Substitutions in a minibinder against hemerythrin

The target is hemerythrin from Burkholderiales.

Target sequence: MDNIYDALRESHEVQRRLCRQLTRIKTYDARAQEIFRELRIELAAHAAAEERFLYAQILLDDMGLKSSRHALSEHHEIDECVEDIAKARGKPEEWLAGVKKLSHEVHHHLKEEERKFFQVSGKILSERQKQVLAKKYRRDLERMREVVAP

Starting binder sequence: MTEDDKFLKAFFLTLIDPDEDDFTEEELKIIEENAEEVFKNPSKVKEVFKKIKPESFMSLLSRHKKKFFKNLKEFEEEGGEEDEQ

Folding the sequences together gives this model.
């Protein structure tokens, strides 16, 4: 039965794939810029949908507040990394260094979330909630990909 | 004030922006009526937010992340630094 963790892992795998493709490119060129655009879109859309439909449920539980606060802080750090890369447009060395930092932050966040946050949220959410949230997250993820693409 | 308390206060302060249409009139009334008590006792934030649809407050927070983290940083400075000139 599809649940919120299955849905989140699908986006996590997209993010990991894009990070790998991007960091393997050693030159500031059109291909690197297109992969970064795809990664920016997935990161922003995933974070928005995840915050609305997972973090919102976990944040208000006493057991989940600390984990949710930490996860939101990591989303903010990733947002800052994306902004720094955008500001480095036309500065190849700075841009490529920013991509490596972004990839590191994304991998750190996804690993910690899958190992720790999912465990905490699993104790808070019922099996029915996990299924309902999966549908809501998937719908919002698709919507947000279109919203953030421009 | 604990890290969790600072987070809850910053969250609540971000939500009381009068220019936002993300809350119903009833929800805004609940937020406004509890603002002073929440500021004194951040643990009350959870009680207020249990009366509000979770998606509403998280959507607002997500759109205003920079304001939220600015507010949070101010509370961290209030608790740990002197503000003297």

All structures and effects on binding described here come from computation, not from measurement.

Lys65, in the binder's helix 4, forms salt bridges with the target's Glu51 and Asp79. How does K65L compare with the starting design?

Result: The calculation disfavors it, so the starting sequence remains the working design. The mutant cannot be placed reliably on the target. A likely reason is that leucine offers these acidic residues no positive charge to pair with.

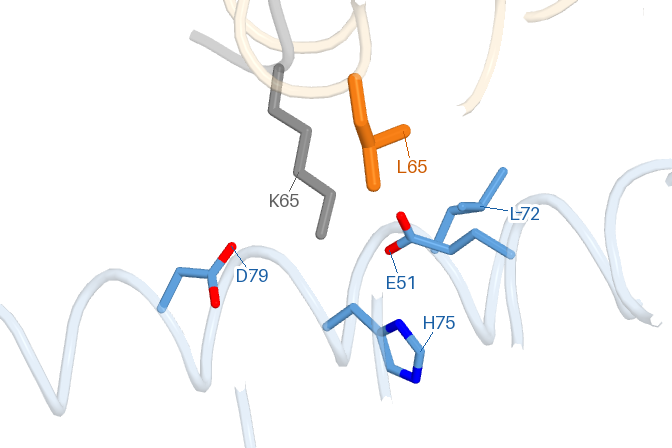
K65L with target Glu51, Leu72, His75 and Asp79; close-ups show the old side chain in gray, the new one in orange and target residues in blue. Here and below, any dashes link polar atoms that lie close in one sampled model; the description keeps to bonds found in a majority of the models.

Binder Glu20 lies in a loop without lasting target contact, while Ser62 in helix 4 hydrogen-bonds to target Glu51. What does E20S/S62Q do?

Result: It is strongly favored and becomes the working design. Gln62 keeps the bond to Glu51 and adds hydrogen bonds to the target's Arg52 and Ala48 backbone. Binder Met58 also gains contact with Arg52, while binder Lys66 loses its salt bridge to target Glu83. Glutamine's longer reach plausibly helps, though the two substitutions are not tested separately.

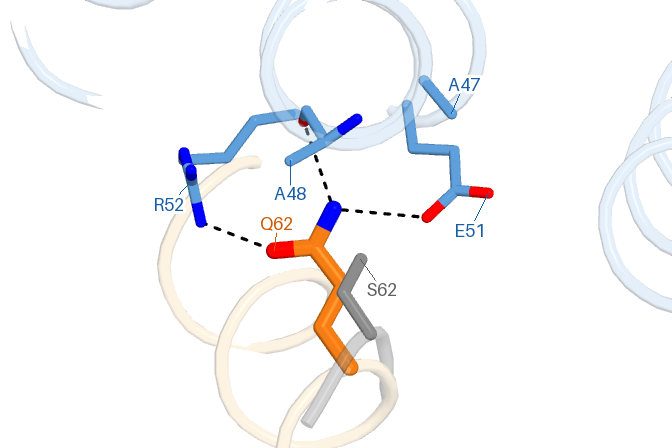
S62Q with target Ala47, Ala48, Glu51 and Arg52.

In helix 4, binder Glu55 rests against target Phe53, Gln62 makes the hydrogen bonds just described, and Phe69 meets target His76. How does E55D/Q62N/F69L fare?

Result: This mutant is strongly disfavored and is dropped, with no dependable arrangement predicted for the complex. All three side chains become smaller and may fall short of their partners, but their effects cannot be told apart.

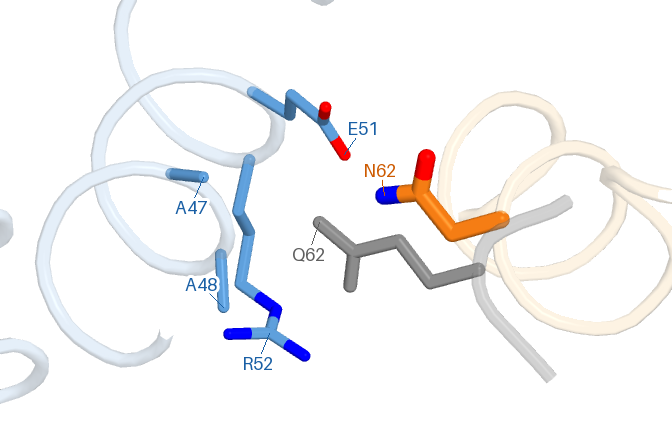
Q62N with target Ala47, Ala48, Glu51 and Arg52.

In the binder's helix 1, Asp4 touches target Leu65 and forms a salt bridge with Arg69, while Phe7 sits among target Leu59, Leu65, Arg69 and Leu72. What follows from D4H/F7R?

Result: The calculation strongly disfavors the pair and finds no trustworthy placement for the mutant. Replacing an acid and adding a positive charge near Arg69 probably spoils the charge match, and arginine seems ill suited to a leucine patch.

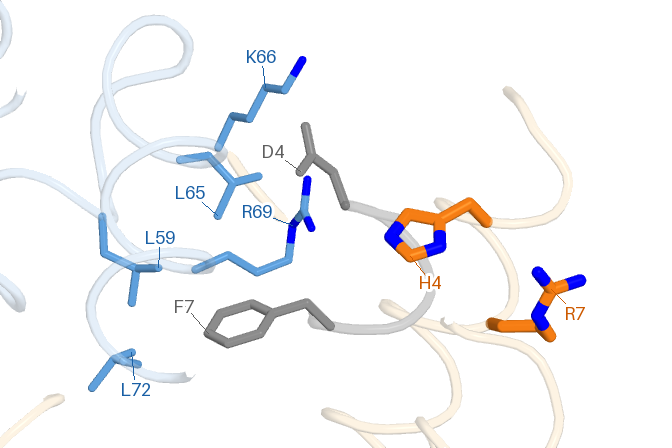
D4H/F7R laid onto the earlier design's pose, with target Leu59, Leu65, Lys66, Arg69 and Leu72.

Asp17, in a binder loop, has no persistent contact with the target. What is the effect of D17E?

Result: The substitution is favored by the calculation and joins the working design. Glu17 carries the same charge on a longer side chain and does not engage the target either, so the contacts leave the gain unexplained.

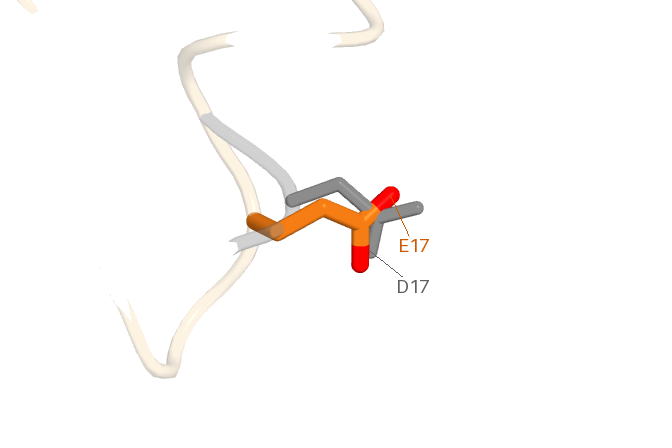
D17E, with no target residue close enough to draw.

Binder Phe11, in helix 1, only grazes target Leu59. How does F11L compare with the working design?

Result: It is disfavored, and Phe11 stays. Leu11 has no regular partner, although binder Phe57, Met58 and Ser59 gain contacts with target Leu59, Tyr55 and Arg52, respectively. The larger ring may fill the edge of the interface or support the binder's own packing.

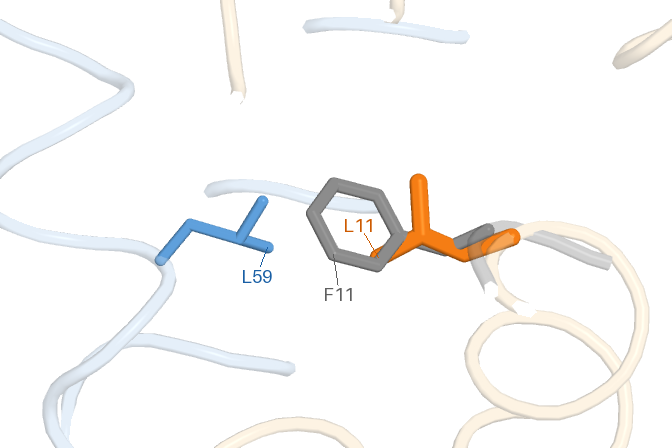
F11L with target Leu59.

Arg63 lies in the binder's helix 4 but does not consistently touch the target. What happens with R63K?

Result: The calculation disfavors the mutant, so arginine is retained. Lys63 likewise finds no target partner, and binder Phe11 settles against target Leu59. Neither observation accounts for the decline.

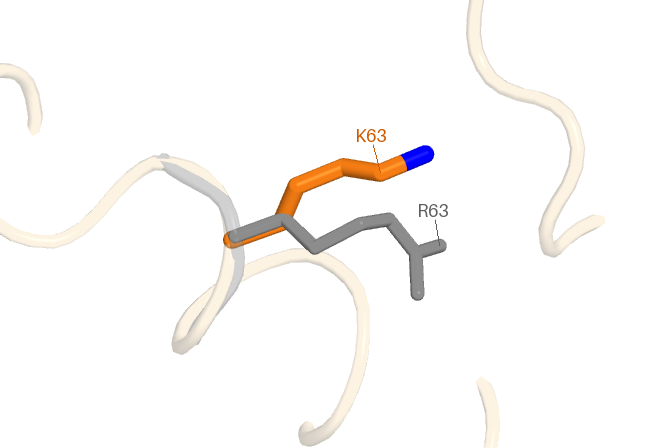
R63K, with no target residue within drawing distance.

Lys6, in the binder's helix 1, makes no sustained target contact. What does K6A change?

Result: The calculation is essentially indifferent, and the working design keeps Lys6. Ala6 also stays clear of the target, while binder Phe11 gains contact with target Leu59. The lysine side chain appears to contribute little.

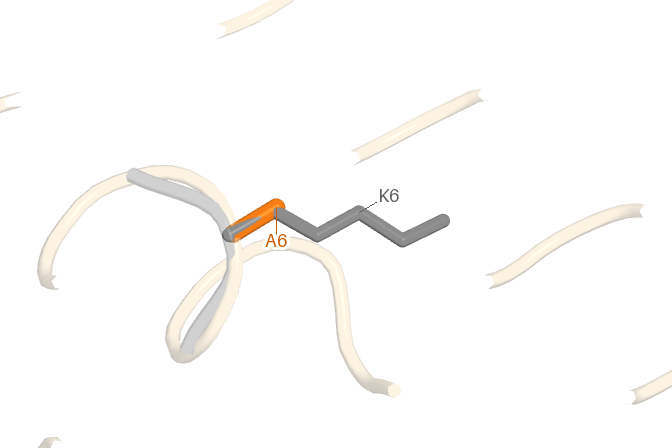
K6A, with no target residue near enough to show.

Binder Gln62 hydrogen-bonds to the target's Ala48 backbone, Glu51 and Arg52, and also lies against Arg52. How does Q62V fare?

Result: Valine is strongly disfavored and is not adopted. It touches Ala48 and Glu51 without hydrogen bonding, and binder Pro54 loses contact with target Ala56 and Gln57. Because this substitution is made alone, it shows that position 62 matters to the prediction, probably through glutamine's reach and polar tip.

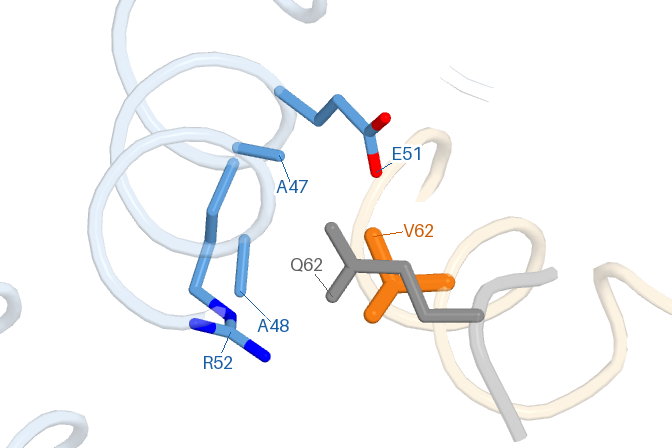
Q62V with target Ala47, Ala48, Glu51 and Arg52.

The binder's Ile16 in a loop, Val38 in helix 2 and Asn71 in helix 4 all lack stable target contacts. What comes of I16Y/V38A/N71I?

Result: The calculation favors this mutant, and all three substitutions are carried forward. None of the new residues engages the target, but binder Phe11 gains contact with target Leu59, and binder Glu55 forms a salt bridge with target Lys136. A small adjustment of the binder's fold could be responsible, though no single substitution can be credited.

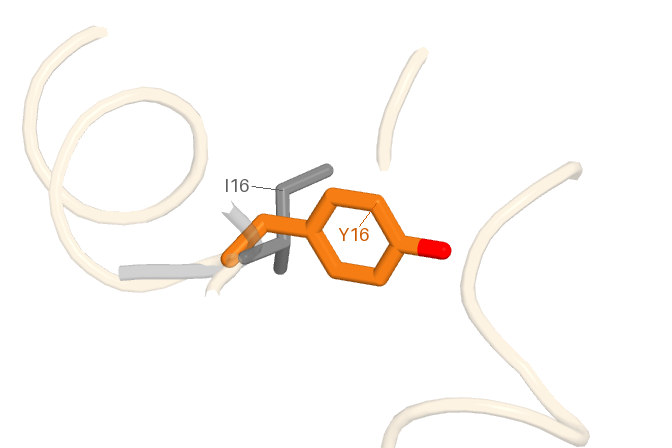
I16Y, with no target residue close enough to draw.

Glu55, in the binder's helix 4, now leans on target Phe53 and pairs with Lys136. What is the effect of E55H?

Result: It is strongly disfavored, leaving Glu55 in place. His55 still meets Phe53, but the salt bridge disappears and binder Pro54 parts from target Gln57. The lost charge may contribute, as may a ring fitting poorly where a flexible side chain sat.

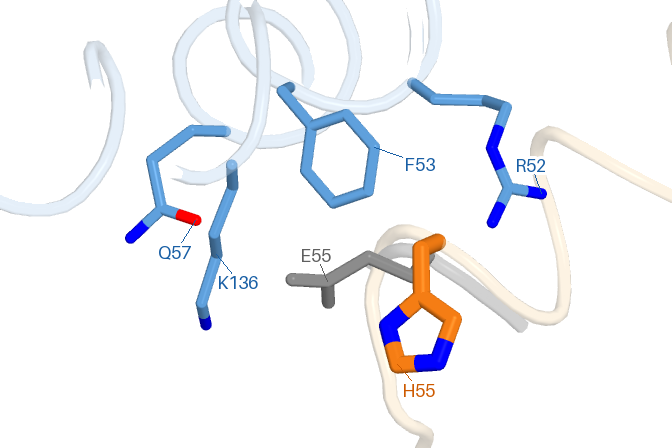
E55H with target Arg52, Phe53, Gln57 and Lys136.

Binder His64, in helix 4, has no regular partner on the target. How does H64N compare?

Result: It is neither favored nor disfavored to any clear degree, and the working design is unchanged. Asn64 makes no lasting contact either, consistent with a position outside the interface.

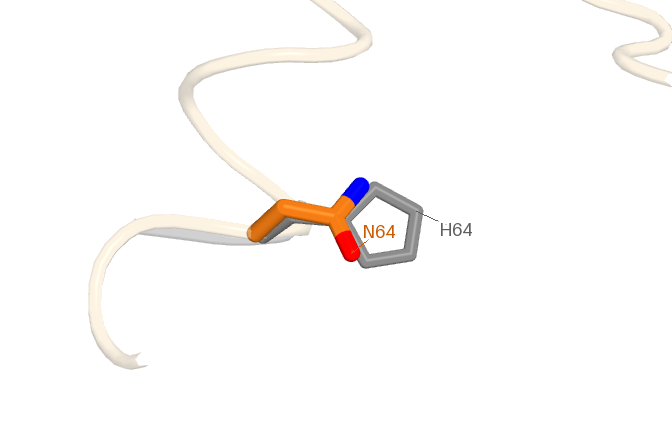
H64N, with no target residue within drawing distance.

Binder Glu3 in helix 1 brushes target Arg69, Phe49 in helix 3 brushes target Leu60, and Glu55 contacts target Phe53 and Lys136. What does E3I/F49M/E55P do?

Result: The calculation strongly disfavors the combination, which is set aside. Ile3, Met49 and Pro55 rest against Arg69, Leu60 and Phe53, respectively, but the Lys136 salt bridge is gone, as is binder Pro54's contact with target Gln57. Proline may alter the start of helix 4, although the other substitutions could share the blame.

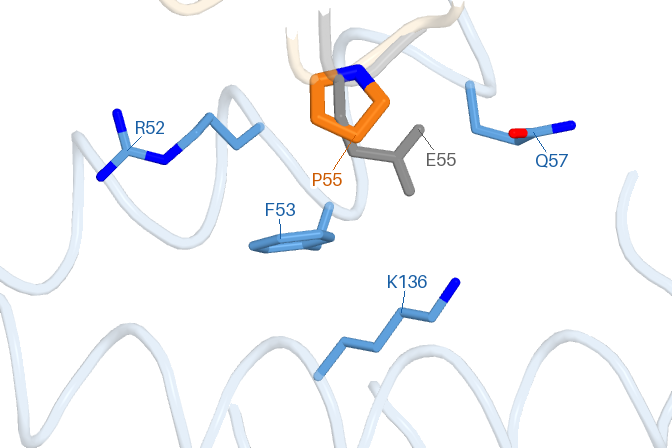
E55P with target Arg52, Phe53, Gln57 and Lys136.

In the binder's helix 4, Phe57 lies against target Ala56 and Leu60, and Phe69 against target Leu72, Ser73 and His76. How does F57M/F69W fare?

Result: The pair is disfavored, so both phenylalanines stay. Trp69 keeps the same partners, whereas Met57 holds none. Binder Phe49 and Pro54 gain contact with Leu60, and binder Glu55 loses its bridge to target Lys136. Lost packing at position 57 is a plausible cause, but tryptophan's bulk cannot be excluded.

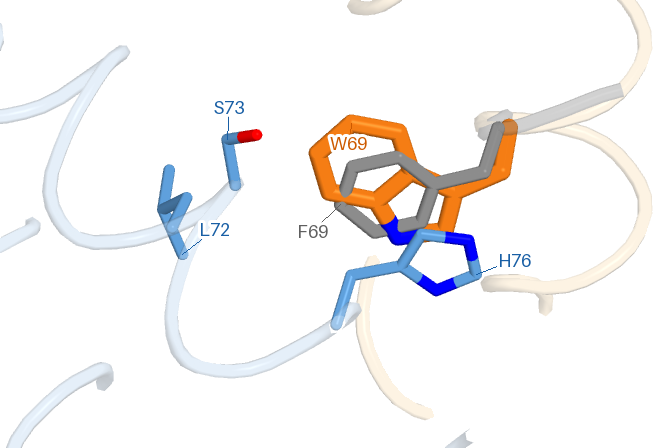
F69W with target Leu72, Ser73 and His76.

Binder Glu3 skims target Arg69, Asp4 contacts target Leu65 and Arg69, and Gln62 hydrogen-bonds to target Ala48, Glu51 and Arg52. What follows from E3Q/D4E/Q62L?

Result: Strongly disfavored by the calculation, this mutant goes no further. Gln3 hydrogen-bonds to Arg69, Glu4 preserves aspartate's contacts, and binder Phe49 replaces Lys50 against target Leu60. Leu62 touches glutamine's former partners without hydrogen bonding, which makes it the likeliest cause, given the outcome with valine.

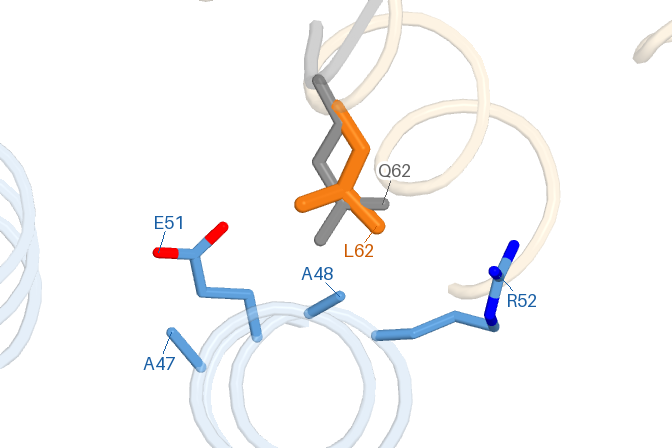
Q62L with target Ala47, Ala48, Glu51 and Arg52.

Binder Phe7 nestles among target Leu59, Leu65, Arg69 and Leu72, while Glu55 meets target Phe53 and Lys136. What happens with F7I/E55W?

Result: The calculation strongly disfavors it, and neither substitution is kept. Ile7 no longer reaches Leu59 or Leu72, and Trp55 lies against target Arg52 and Phe53 with no salt bridge. Binder Asp4 switches its bridge from target Arg69 to Lys66, while binder Glu3 and Phe57 gain contact with target Lys66 and Leu59, respectively. Thinner coverage of the leucine patch and a bulky ring at position 55 may both be costly.

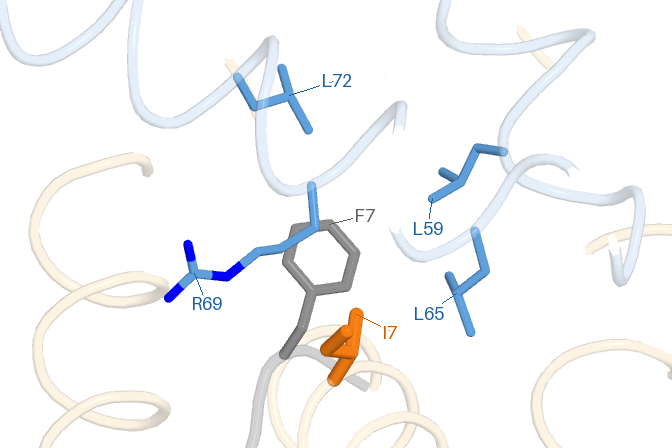
F7I with target Leu59, Leu65, Arg69 and Leu72.

Lys46, in the binder's helix 3, forms a salt bridge with target Asp62, and binder Gln62 hydrogen-bonds to target Ala48, Glu51 and Arg52. How does K46A/Q62N compare?

Result: It is strongly disfavored and is discarded. Ala46 loses the bridge and only grazes target Leu60, while Asn62 makes just glancing contact with glutamine's partners. Asparagine has the same amide on a shorter side chain, suggesting that reach matters, although the lost bridge may also count.

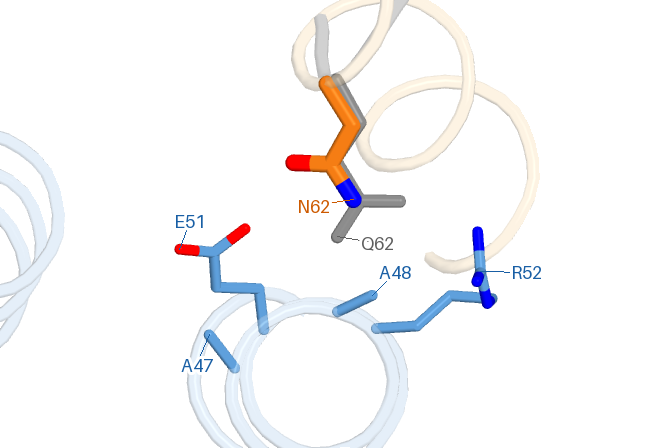
Q62N with target Ala47, Ala48, Glu51 and Arg52.

Binder Leu8, in helix 1, touches target Leu65, and Phe69 covers target Leu72, Ser73 and His76. What does L8N/F69M do?

Result: The calculation strongly disfavors the pair, and the working design stands. Asn8 has no stable contact, and Met69 keeps Ser73 and His76 but loses Leu72, although binder Pro54 gains contact with target Leu60. Each substitution removes packing against a target leucine, so either or both could explain the outcome.

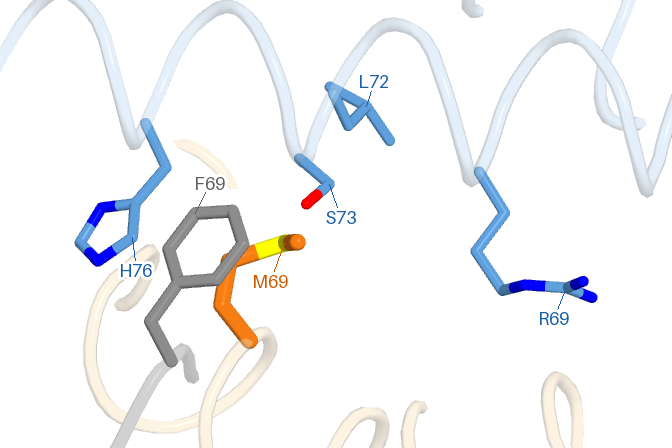
F69M with target Arg69, Leu72, Ser73 and His76.

Binder Lys46 pairs with target Asp62, and binder Glu55 pairs with target Lys136 while resting on Phe53. What is the effect of K46V/E55Q?

Result: The mutant comes out about level with the working design and is not adopted. Both salt bridges vanish, but Val46 sits against target Leu60 and Gln55 stays on Phe53. The bridges may be dispensable, or the new packing may offset their loss. Since glutamine resembles glutamate in shape, the histidine outcome may reflect fit as much as charge.

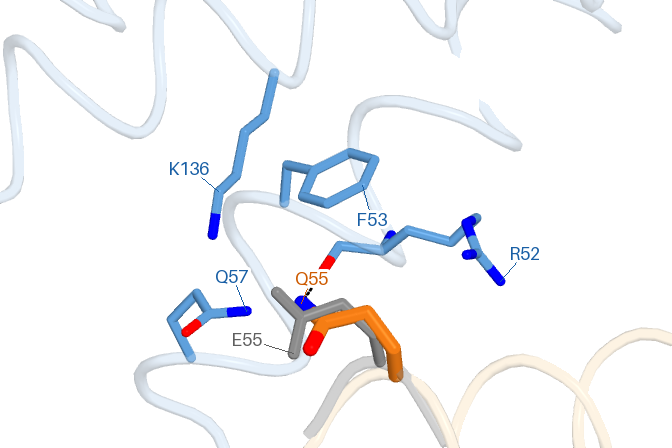
E55Q with target Arg52, Phe53, Gln57 and Lys136.

The best design overall carries I16Y/D17E/E20S/V38A/S62Q/N71I, and the calculation strongly favors it over the start.

Final binder sequence: MTEDDKFLKAFFLTLYEPDSDDFTEEELKIIEENAEEAFKNPSKVKEVFKKIKPESFMSLLQRHKKKFFKILKEFEEEGGEEDEQ

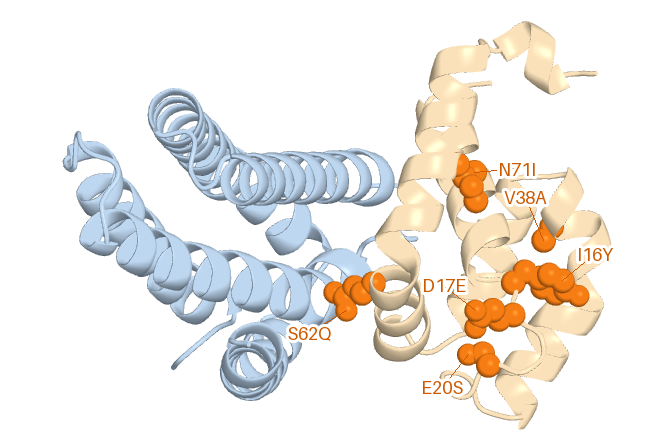
The whole final complex, with the target in pale blue, the binder in pale orange and side chains that differ from the start as orange spheres.

Against this target, the predictions favor an interface carried mainly by binder helices 1 and 4, combining hydrophobic packing with well-placed polar groups. In helix 4, they favor glutamine at position 62, long enough to hydrogen-bond to the target's Ala48 backbone, Glu51 and Arg52, and a positive lysine at position 65 facing target Asp79. Binder position 55 appears to suit a flexible, polar side chain, glutamate or perhaps glutamine, against target Phe53.

The preferred designs also cover the target's leucines. Binder Phe7, Leu8 and Phe11 together meet target Leu59, Leu65 and Leu72, with an acid at binder position 4 pairing with target Arg69. Binder Pro54, Phe57 and Met58 gather around target Ala56, with Phe57 reaching target Leu60, and binder Phe69 spans target Leu72, Ser73 and His76. Support for these choices comes mostly from modelled contacts and combined substitutions, so their individual weights are uncertain.

The predictions argue against shorter or nonpolar side chains at binder position 62, leucine at 65, rings at 55, and smaller or polar replacements for the residues covering the leucines. Positions without target contacts deserve attention too, since the calculation favors glutamate over aspartate at binder position 17 and arginine over lysine at 63, for reasons the contacts do not reveal.